Edits to a minibinder against fungal thioredoxin-1

Target, thioredoxin-1: MVKQVSDSSEFKSIVCQDKLVVVDFFATWCGPCKAIAPKFEQFSNTYSDATFIKVDVDQLSEIAAEAGVHAMPSFFLYKNGEKIEEIVGANPAKLEASIKANL

Starting binder: DYLTEEEYYEIAREKLEEEYKKYGDEDAIFFYKLRVKSKDGFKEYRIFIELKDYSLEEVLEILRRKIREIMEEVRR

Predicted starting complex, target first:
């Protein structure tokens, strides 16, 4: 299950967990973002030991900027508040491999 | 101070070239936030450019066109 984050405080609280957090930075008008979204939802169910969230870059633009988002979709992997991996673009195989490697 | 169209373009171009070098082959959309001074203060515009299947020269021309359109709108 993928939770859409509603504010900056919520985002920061979630990414500080001592477990893998996978963040989908997306926009509602972004075609590639829409194309990969079903796979991201599938991954959230398959890899239940990790937390999956999504961030709308138009709603939370400051968080996207602070995180270093310059293209969409961007999938940033966090542990303990630190970004440990970036996957940019709609490449579900690359994303899945990165998730499995960092569990 | 007011920046020219070319000055805004040069700033954005540097970021686009950097991202294209890293992700130009990915199915991704480049995102850039442009803050433009207008008569009523600052206005914020968002620029989006598809990277996949376009050369760097092509995406840079798209960027220049988008900035020109924004500057024409701001001057109205």
């Amino acid at each position: 299950m993928v939770k859409q984050v509603s504010d900056s405080s919520e985002f920061k609280s979630i990414v500080c967990q001592d477990k893998l957090v996978v963040v989908d930075f997306f926009a509602t008008w972004c075609g590639p973002c829409k194309a990969i979204a079903p796979k991201f939802e599938q991954f959230s169910n398959t890899y239940s030991d990790a937390t999956f969230i999504k961030v709308d870059v138009d709603q939370l633009s400051e968080i996207a900027a602070e995180a270093g988002v310059h293209a969409m979709p961007s999938f940033f992997l966090y542990k303990n508040g630190e970004k440990i991996e970036e996957i940019v673009g709609a490449n579900p195989a690359k994303l899945e491999a990165s998730i499995k490697a960092n569990l | 101070d007011y920046l020219t169209e070319e000055e805004y373009y040069e700033i954005a171009r540097e970021k686009l070239e950097e991202e294209y070098k890293k992700y130009g082959d990915e199915d991704a959309i480049f995102f850039y936030k442009l803050r433009v001074k207008s008569k009523d203060g600052f206005k914020e515009y968002r620029i989006f450019i598809e990277l996949k299947d376009y050369s760097l020269e092509e995406v840079l021309e798209i960027l220049r066109r988008k900035i020109r359109e924004i500057m024409e709108e701001v001057r109205r």

All structures and binding effects described here were computed, not measured.

Design 1. Introduced into the starting binder, I29F and F31W gave a lower predicted affinity. Both strand positions kept their backbone hydrogen bonds, to target M72 and H70 respectively. The larger W31 reached target V57, S61, A64, A65 and V69, but F29 lost target C30, and binder D27 no longer rested against target A90. The added bulk may have disturbed the strand's fit.

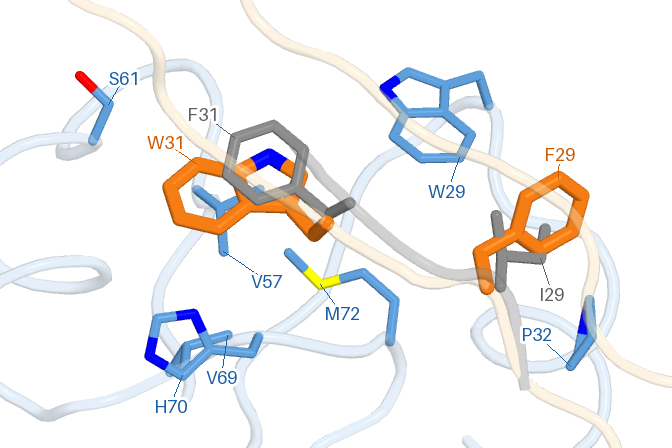
F31W and I29F near target W29, P32, V57, H70 and M72, with old side chains gray, new ones orange and target residues blue. Throughout, dashed lines are the polar contacts of just the one model drawn; only those that persist from model to model count as bonds in the text.

Design 2. With E19T and E26Q, predicted affinity matched the baseline. On the first helix, the shorter T19 only grazed target H70, which E19 had lain against. In the following loop, neutral Q26 gave up the salt bridge to target K94 and settled against V88, while binder Y23 gained a hydrogen bond to target E86. These gains may have offset the losses.

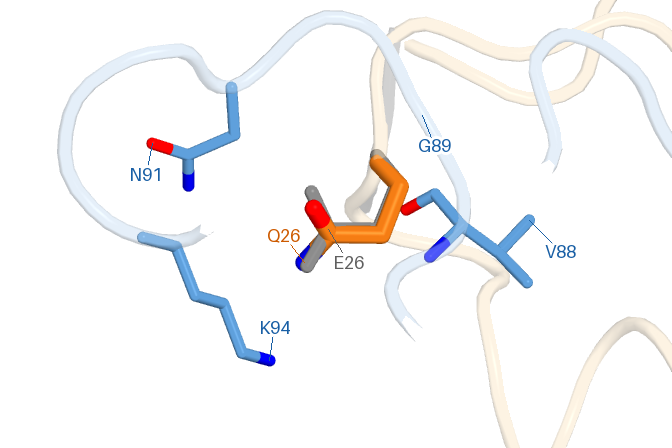
E26Q with target V88, G89, N91 and K94.

Design 3. Given E19V and F48G, the variant was expected to bind more tightly than the baseline. V19 only brushed target H70 and A71. On the second strand, G48 lacked the ring that had covered target W29 and M72, but binder F31 now reached target W29 and V57, and binder R46 lay closer against target D58. Removing the ring perhaps let the first strand sit better, though neither edit was isolated. Both were carried forward.

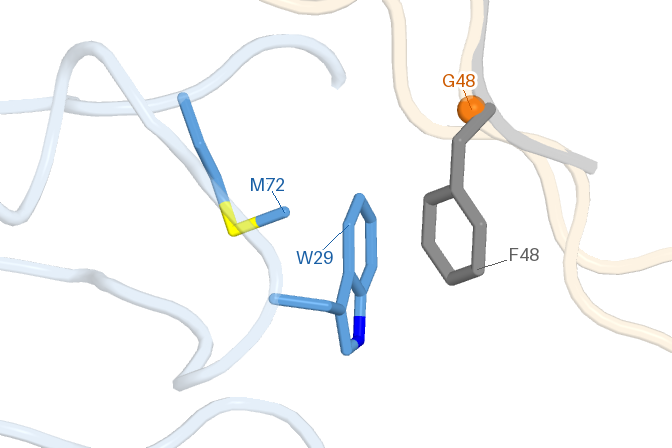
F48G with target W29 and M72.

Design 4. K15R and D27P left the predicted affinity about the same. Helix residue R15 stayed against target H70 and added a hydrogen bond to it. Loop residue P27 lost target P32 but kept its contact and backbone hydrogen bond with A90. Proline has no amide hydrogen, so that bond presumably used its carbonyl. The baseline stood.

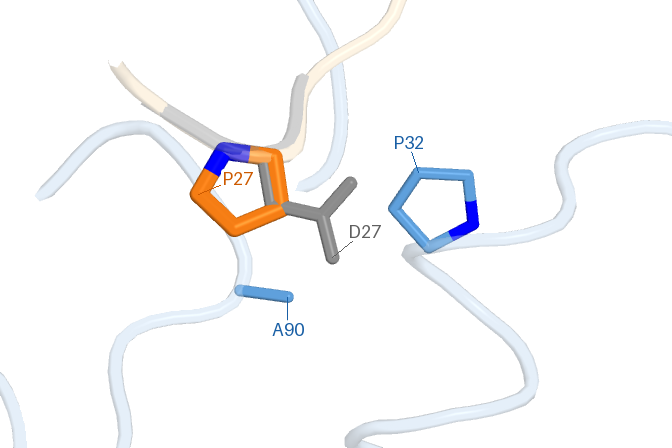
D27P with target P32 and A90.

Design 5. With Y23G and A28W, predicted affinity fell far below the baseline, and the binder could not be placed reliably. Y23 had rested on target V88 from the first helix, and loop residue A28 had sat lightly among target P32, A71, M72, V88 and G89. Glycine removed a ring and may have loosened the helix, while tryptophan may not have fitted that enclosed spot.

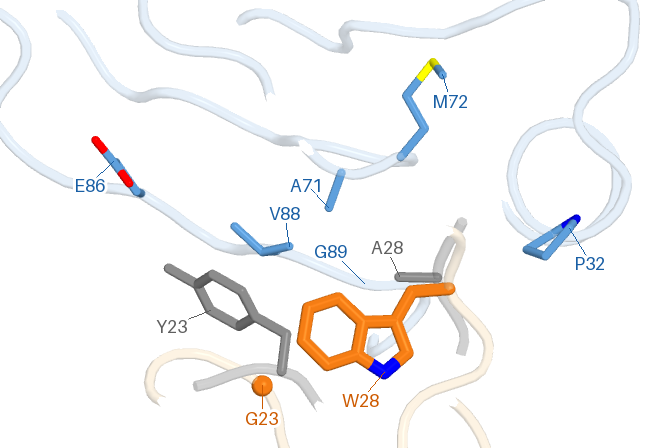
A28W and Y23G with target P32, A71, M72, E86, V88 and G89.

Design 6. Given A28P and F30W, the variant was expected to fall far short of the baseline, again without a trustworthy binding position. Strand residue F30 had only skimmed target H70 and A71. Proline could have distorted the backbone entering the strand, or tryptophan could have crowded its surroundings, but no modelled contacts were available to decide.

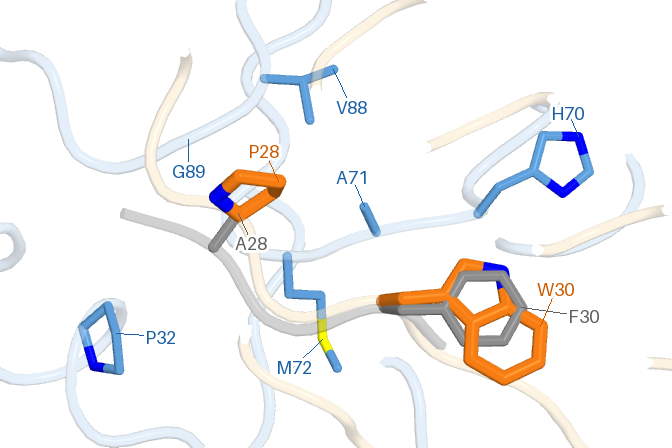
A28P and F30W with target P32, H70, A71, M72, V88 and G89.

Design 7. K15N and D27Y conserved the predicted affinity. The shorter N15 lost steady contact with the target, while Y27 reproduced the aspartate's contacts with target P32 and A90, including the backbone hydrogen bond. Position 27 therefore seemed to depend more on its backbone than on its charge. Neither edit was kept.

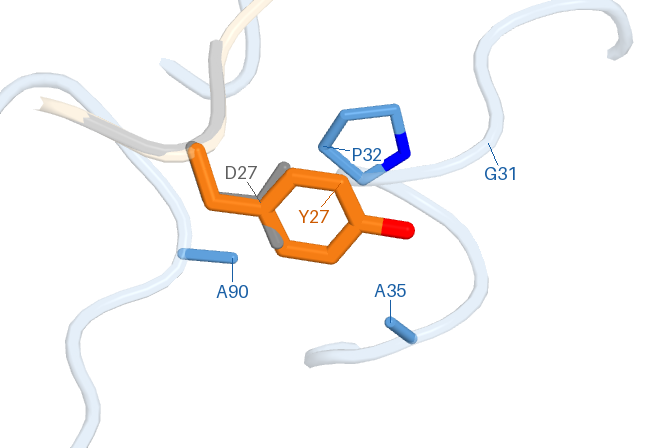
D27Y with target G31, P32, A35 and A90.

Design 8. With D27M and I29M, predicted affinity dropped far below the baseline. M27 moved from target P32 and A90 to A71, losing the backbone hydrogen bond. M29 kept target W29, C30 and the backbone bond to M72, but left P32. New contacts from binder K22, A28 and F31 to target E86, P32 and V69, respectively, did not compensate. The loop had apparently slipped, and either methionine could have been responsible.

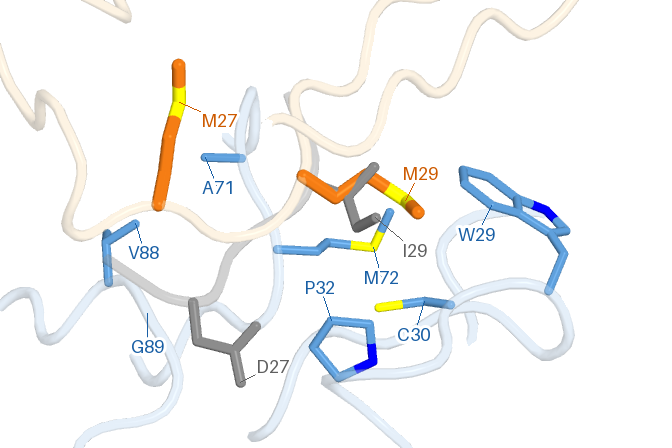
I29M and D27M with target W29, C30, P32, A71, M72, V88 and G89.

Design 9. Given T4S and V19T, the variant was expected to bind about as well as the baseline. Position 4, in an early loop, made no steady target contact with either side chain. T19, similar in shape to valine but polar, lay more firmly against target H70 without evident benefit. V19 was retained.

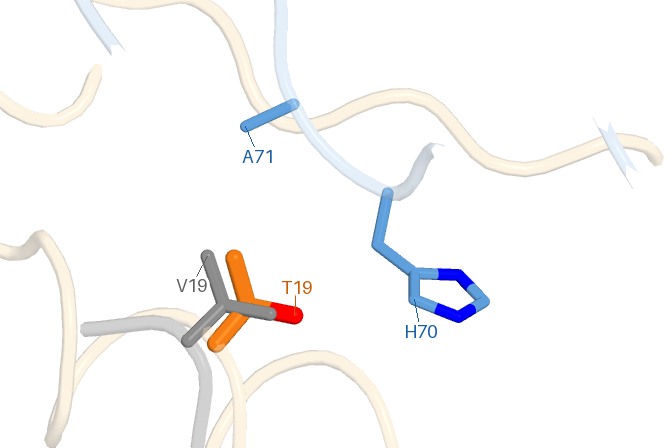
V19T with target H70 and A71.

Design 10. F31Y and K33R improved the predicted affinity. Y31 preserved the ring contacts with target W29, V57 and M72 and the backbone bond to H70. Further along the strand, K33 had only grazed target S61, whereas R33 lay against it and hydrogen-bonded to its backbone. Arginine's reach and hydrogen-bond donors offered a plausible explanation, though the tyrosine may have contributed. Both edits joined the baseline.

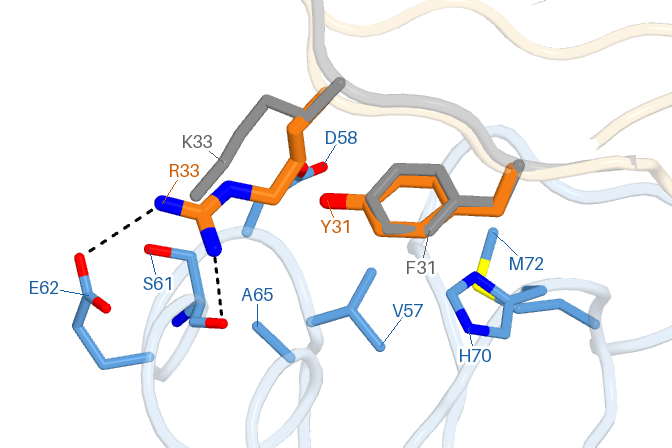
F31Y and K33R with target V57, D58, S61, H70 and M72.

Design 11. With V19E and E26Q, predicted affinity decreased relative to the baseline. E19 regained contact with target H70, while Q26 lost the K94 salt bridge and only skimmed target V88, G89 and N91. In design 2, the same glutamine had sat more firmly on V88, accompanied by a new hydrogen bond from binder Y23. Compensation may have been lacking here, or the glutamate at 19 may have been unfavorable.

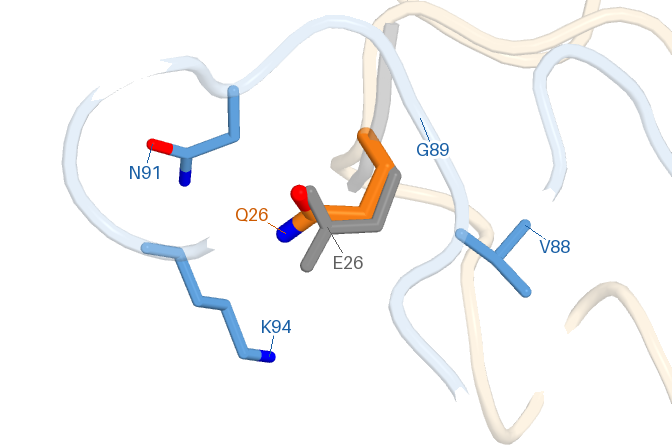
E26Q with target V88, G89, N91 and K94.

Design 12. Given I29V and R46P, the variant was expected to surpass the baseline. The smaller V29 touched target C30 as well as W29 and P32, and kept the backbone bond to M72. On the second strand, P46 gave up the salt bridge to target D58. Binder R33 took it over, leaving its hydrogen bond to S61, and binder Y31 gained a hydrogen bond to the target V57 backbone. The salt bridge from binder E26 to target K94 was lost. Removing a competing arginine may have freed D58 for the first strand, although the valine could also have helped. Both edits were carried forward.

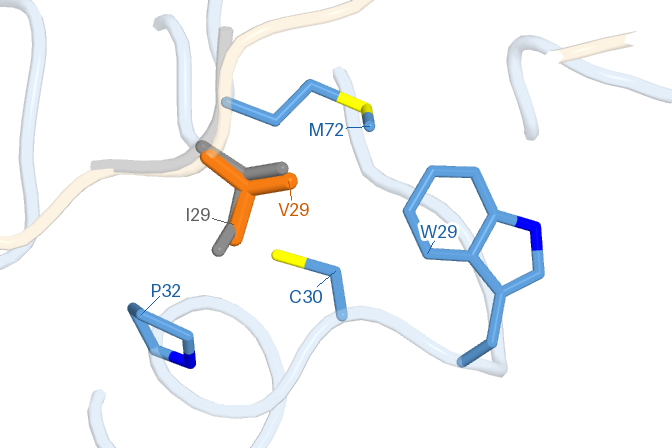
I29V with target W29, C30, P32 and M72.

Design 13. Y31F and R33K lowered the predicted affinity. F31 kept the ring contacts and backbone bond but, without a hydroxyl, lost the hydrogen bonds to target D58 and the V57 backbone. K33 hydrogen-bonded to target S61 instead of pairing with D58. The return of the salt bridge from binder E26 to target K94 did not make up for this, suggesting that the polar network around D58 mattered more.

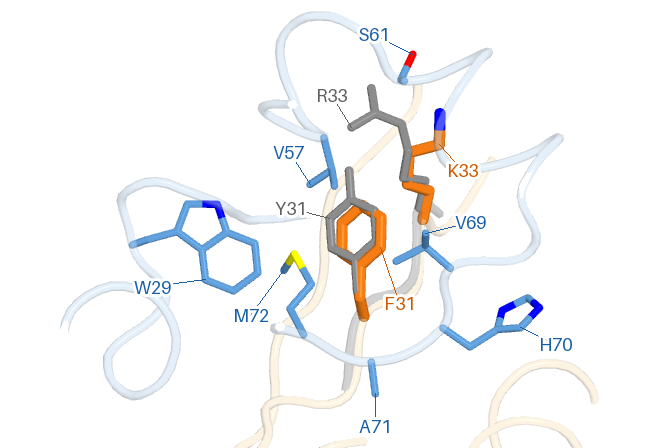
Y31F and R33K with target W29, V57, S61, H70 and M72.

Design 14. With V19A and D27E, predicted affinity matched the baseline. A19 still grazed target H70, and E27 lost target P32 while keeping the backbone bond to A90. Binder Y23 gained target A71, and binder K15 left H70. Side-chain contacts at this edge again seemed interchangeable while the A90 bond held. The baseline was unchanged.

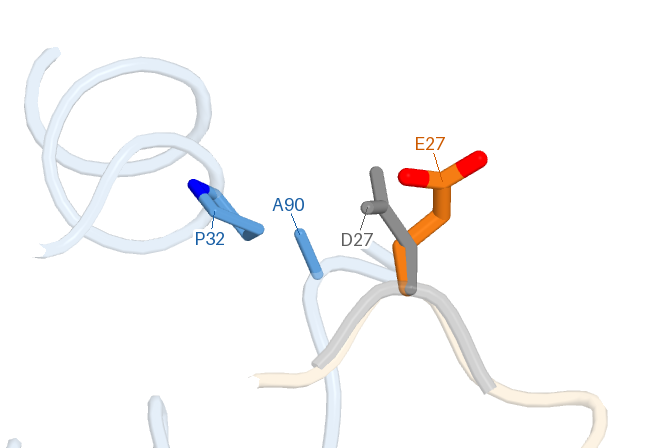
D27E with target P32 and A90.

Design 15. Given K15S and E26V, the variant was expected to bind far more weakly than the baseline. S15 only brushed target H70. V26 skimmed target V88, whereas E26 had also lightly touched G89 and K94. Binder K22 and Y23 gained polar contacts with target E86. These modest changes did not explain so large a drop. Since design 7 had tolerated losing the H70 contact, a poor fit of branched valine in the loop was one possibility.

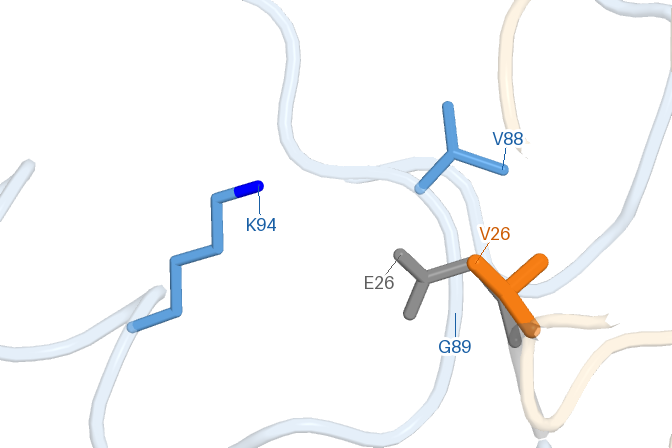
E26V with target V88, G89 and K94.

Design 16. A28G and E44N reduced the predicted affinity. Without its methyl group, G28 lost light contacts with target A71, V88 and G89, and only grazed P32, M72 and P73. On the second strand, N44 lost the glutamate's faint contact with target S61. Glycine may have left a gap or loosened the loop, but its effect was not isolated.

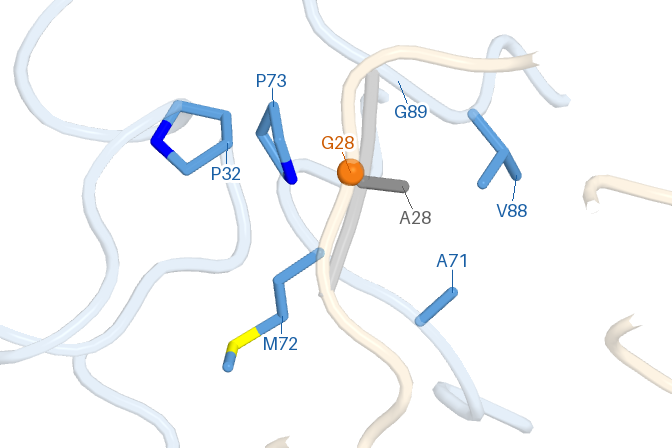
A28G with target P32, A71, M72, P73, V88 and G89.

The best binder was design 12, carrying E19V, I29V, F31Y, K33R, R46P and F48G. It had a confidently modelled interface and was predicted to bind far better than the start.

Final binder: DYLTEEEYYEIAREKLEEVYKKYGDEDAVFYYRLRVKSKDGFKEYPIGIELKDYSLEEVLEILRRKIREIMEEVRR

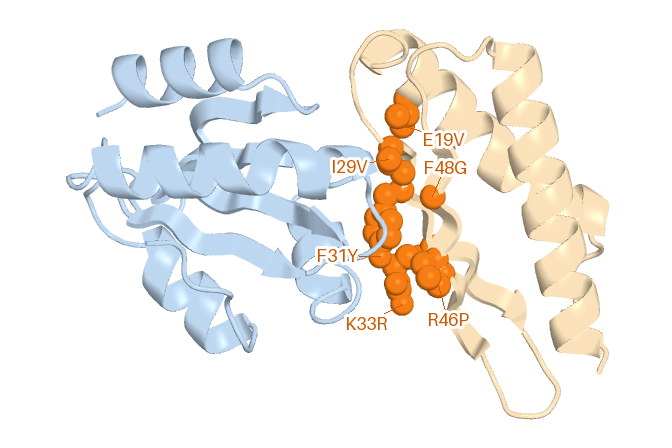
The whole final complex, with the target pale blue, the binder pale orange and side chains that differ from the start as orange spheres.

For this target, the predictions favor a loop and strand anchored by backbone hydrogen bonds from binder positions 27, 29 and 31 to target A90, M72 and H70. Position 29 suits a compact hydrophobic residue such as valine against target W29, C30 and P32. Tyrosine at 31 covers target W29, V57 and M72 while hydrogen-bonding to V57 and D58, and arginine at 33 pairs with D58 beside S61. Glycine at 48 and proline at 46 accompanied gains, perhaps by making room for that strand. Binder Y23 rests on target V88 and K15 on H70, though positions 15, 19 and 27 each accepted several side chains.

The predictions argue against bulkier residues at 29 and 31 together, replacing A28, shifting the loop off target A90, or stripping the polar contacts around target D58. Y23G, E26V and F30W also appeared only in designs with large predicted losses. Because every edit came with a partner, these preferences are inferences from pairs.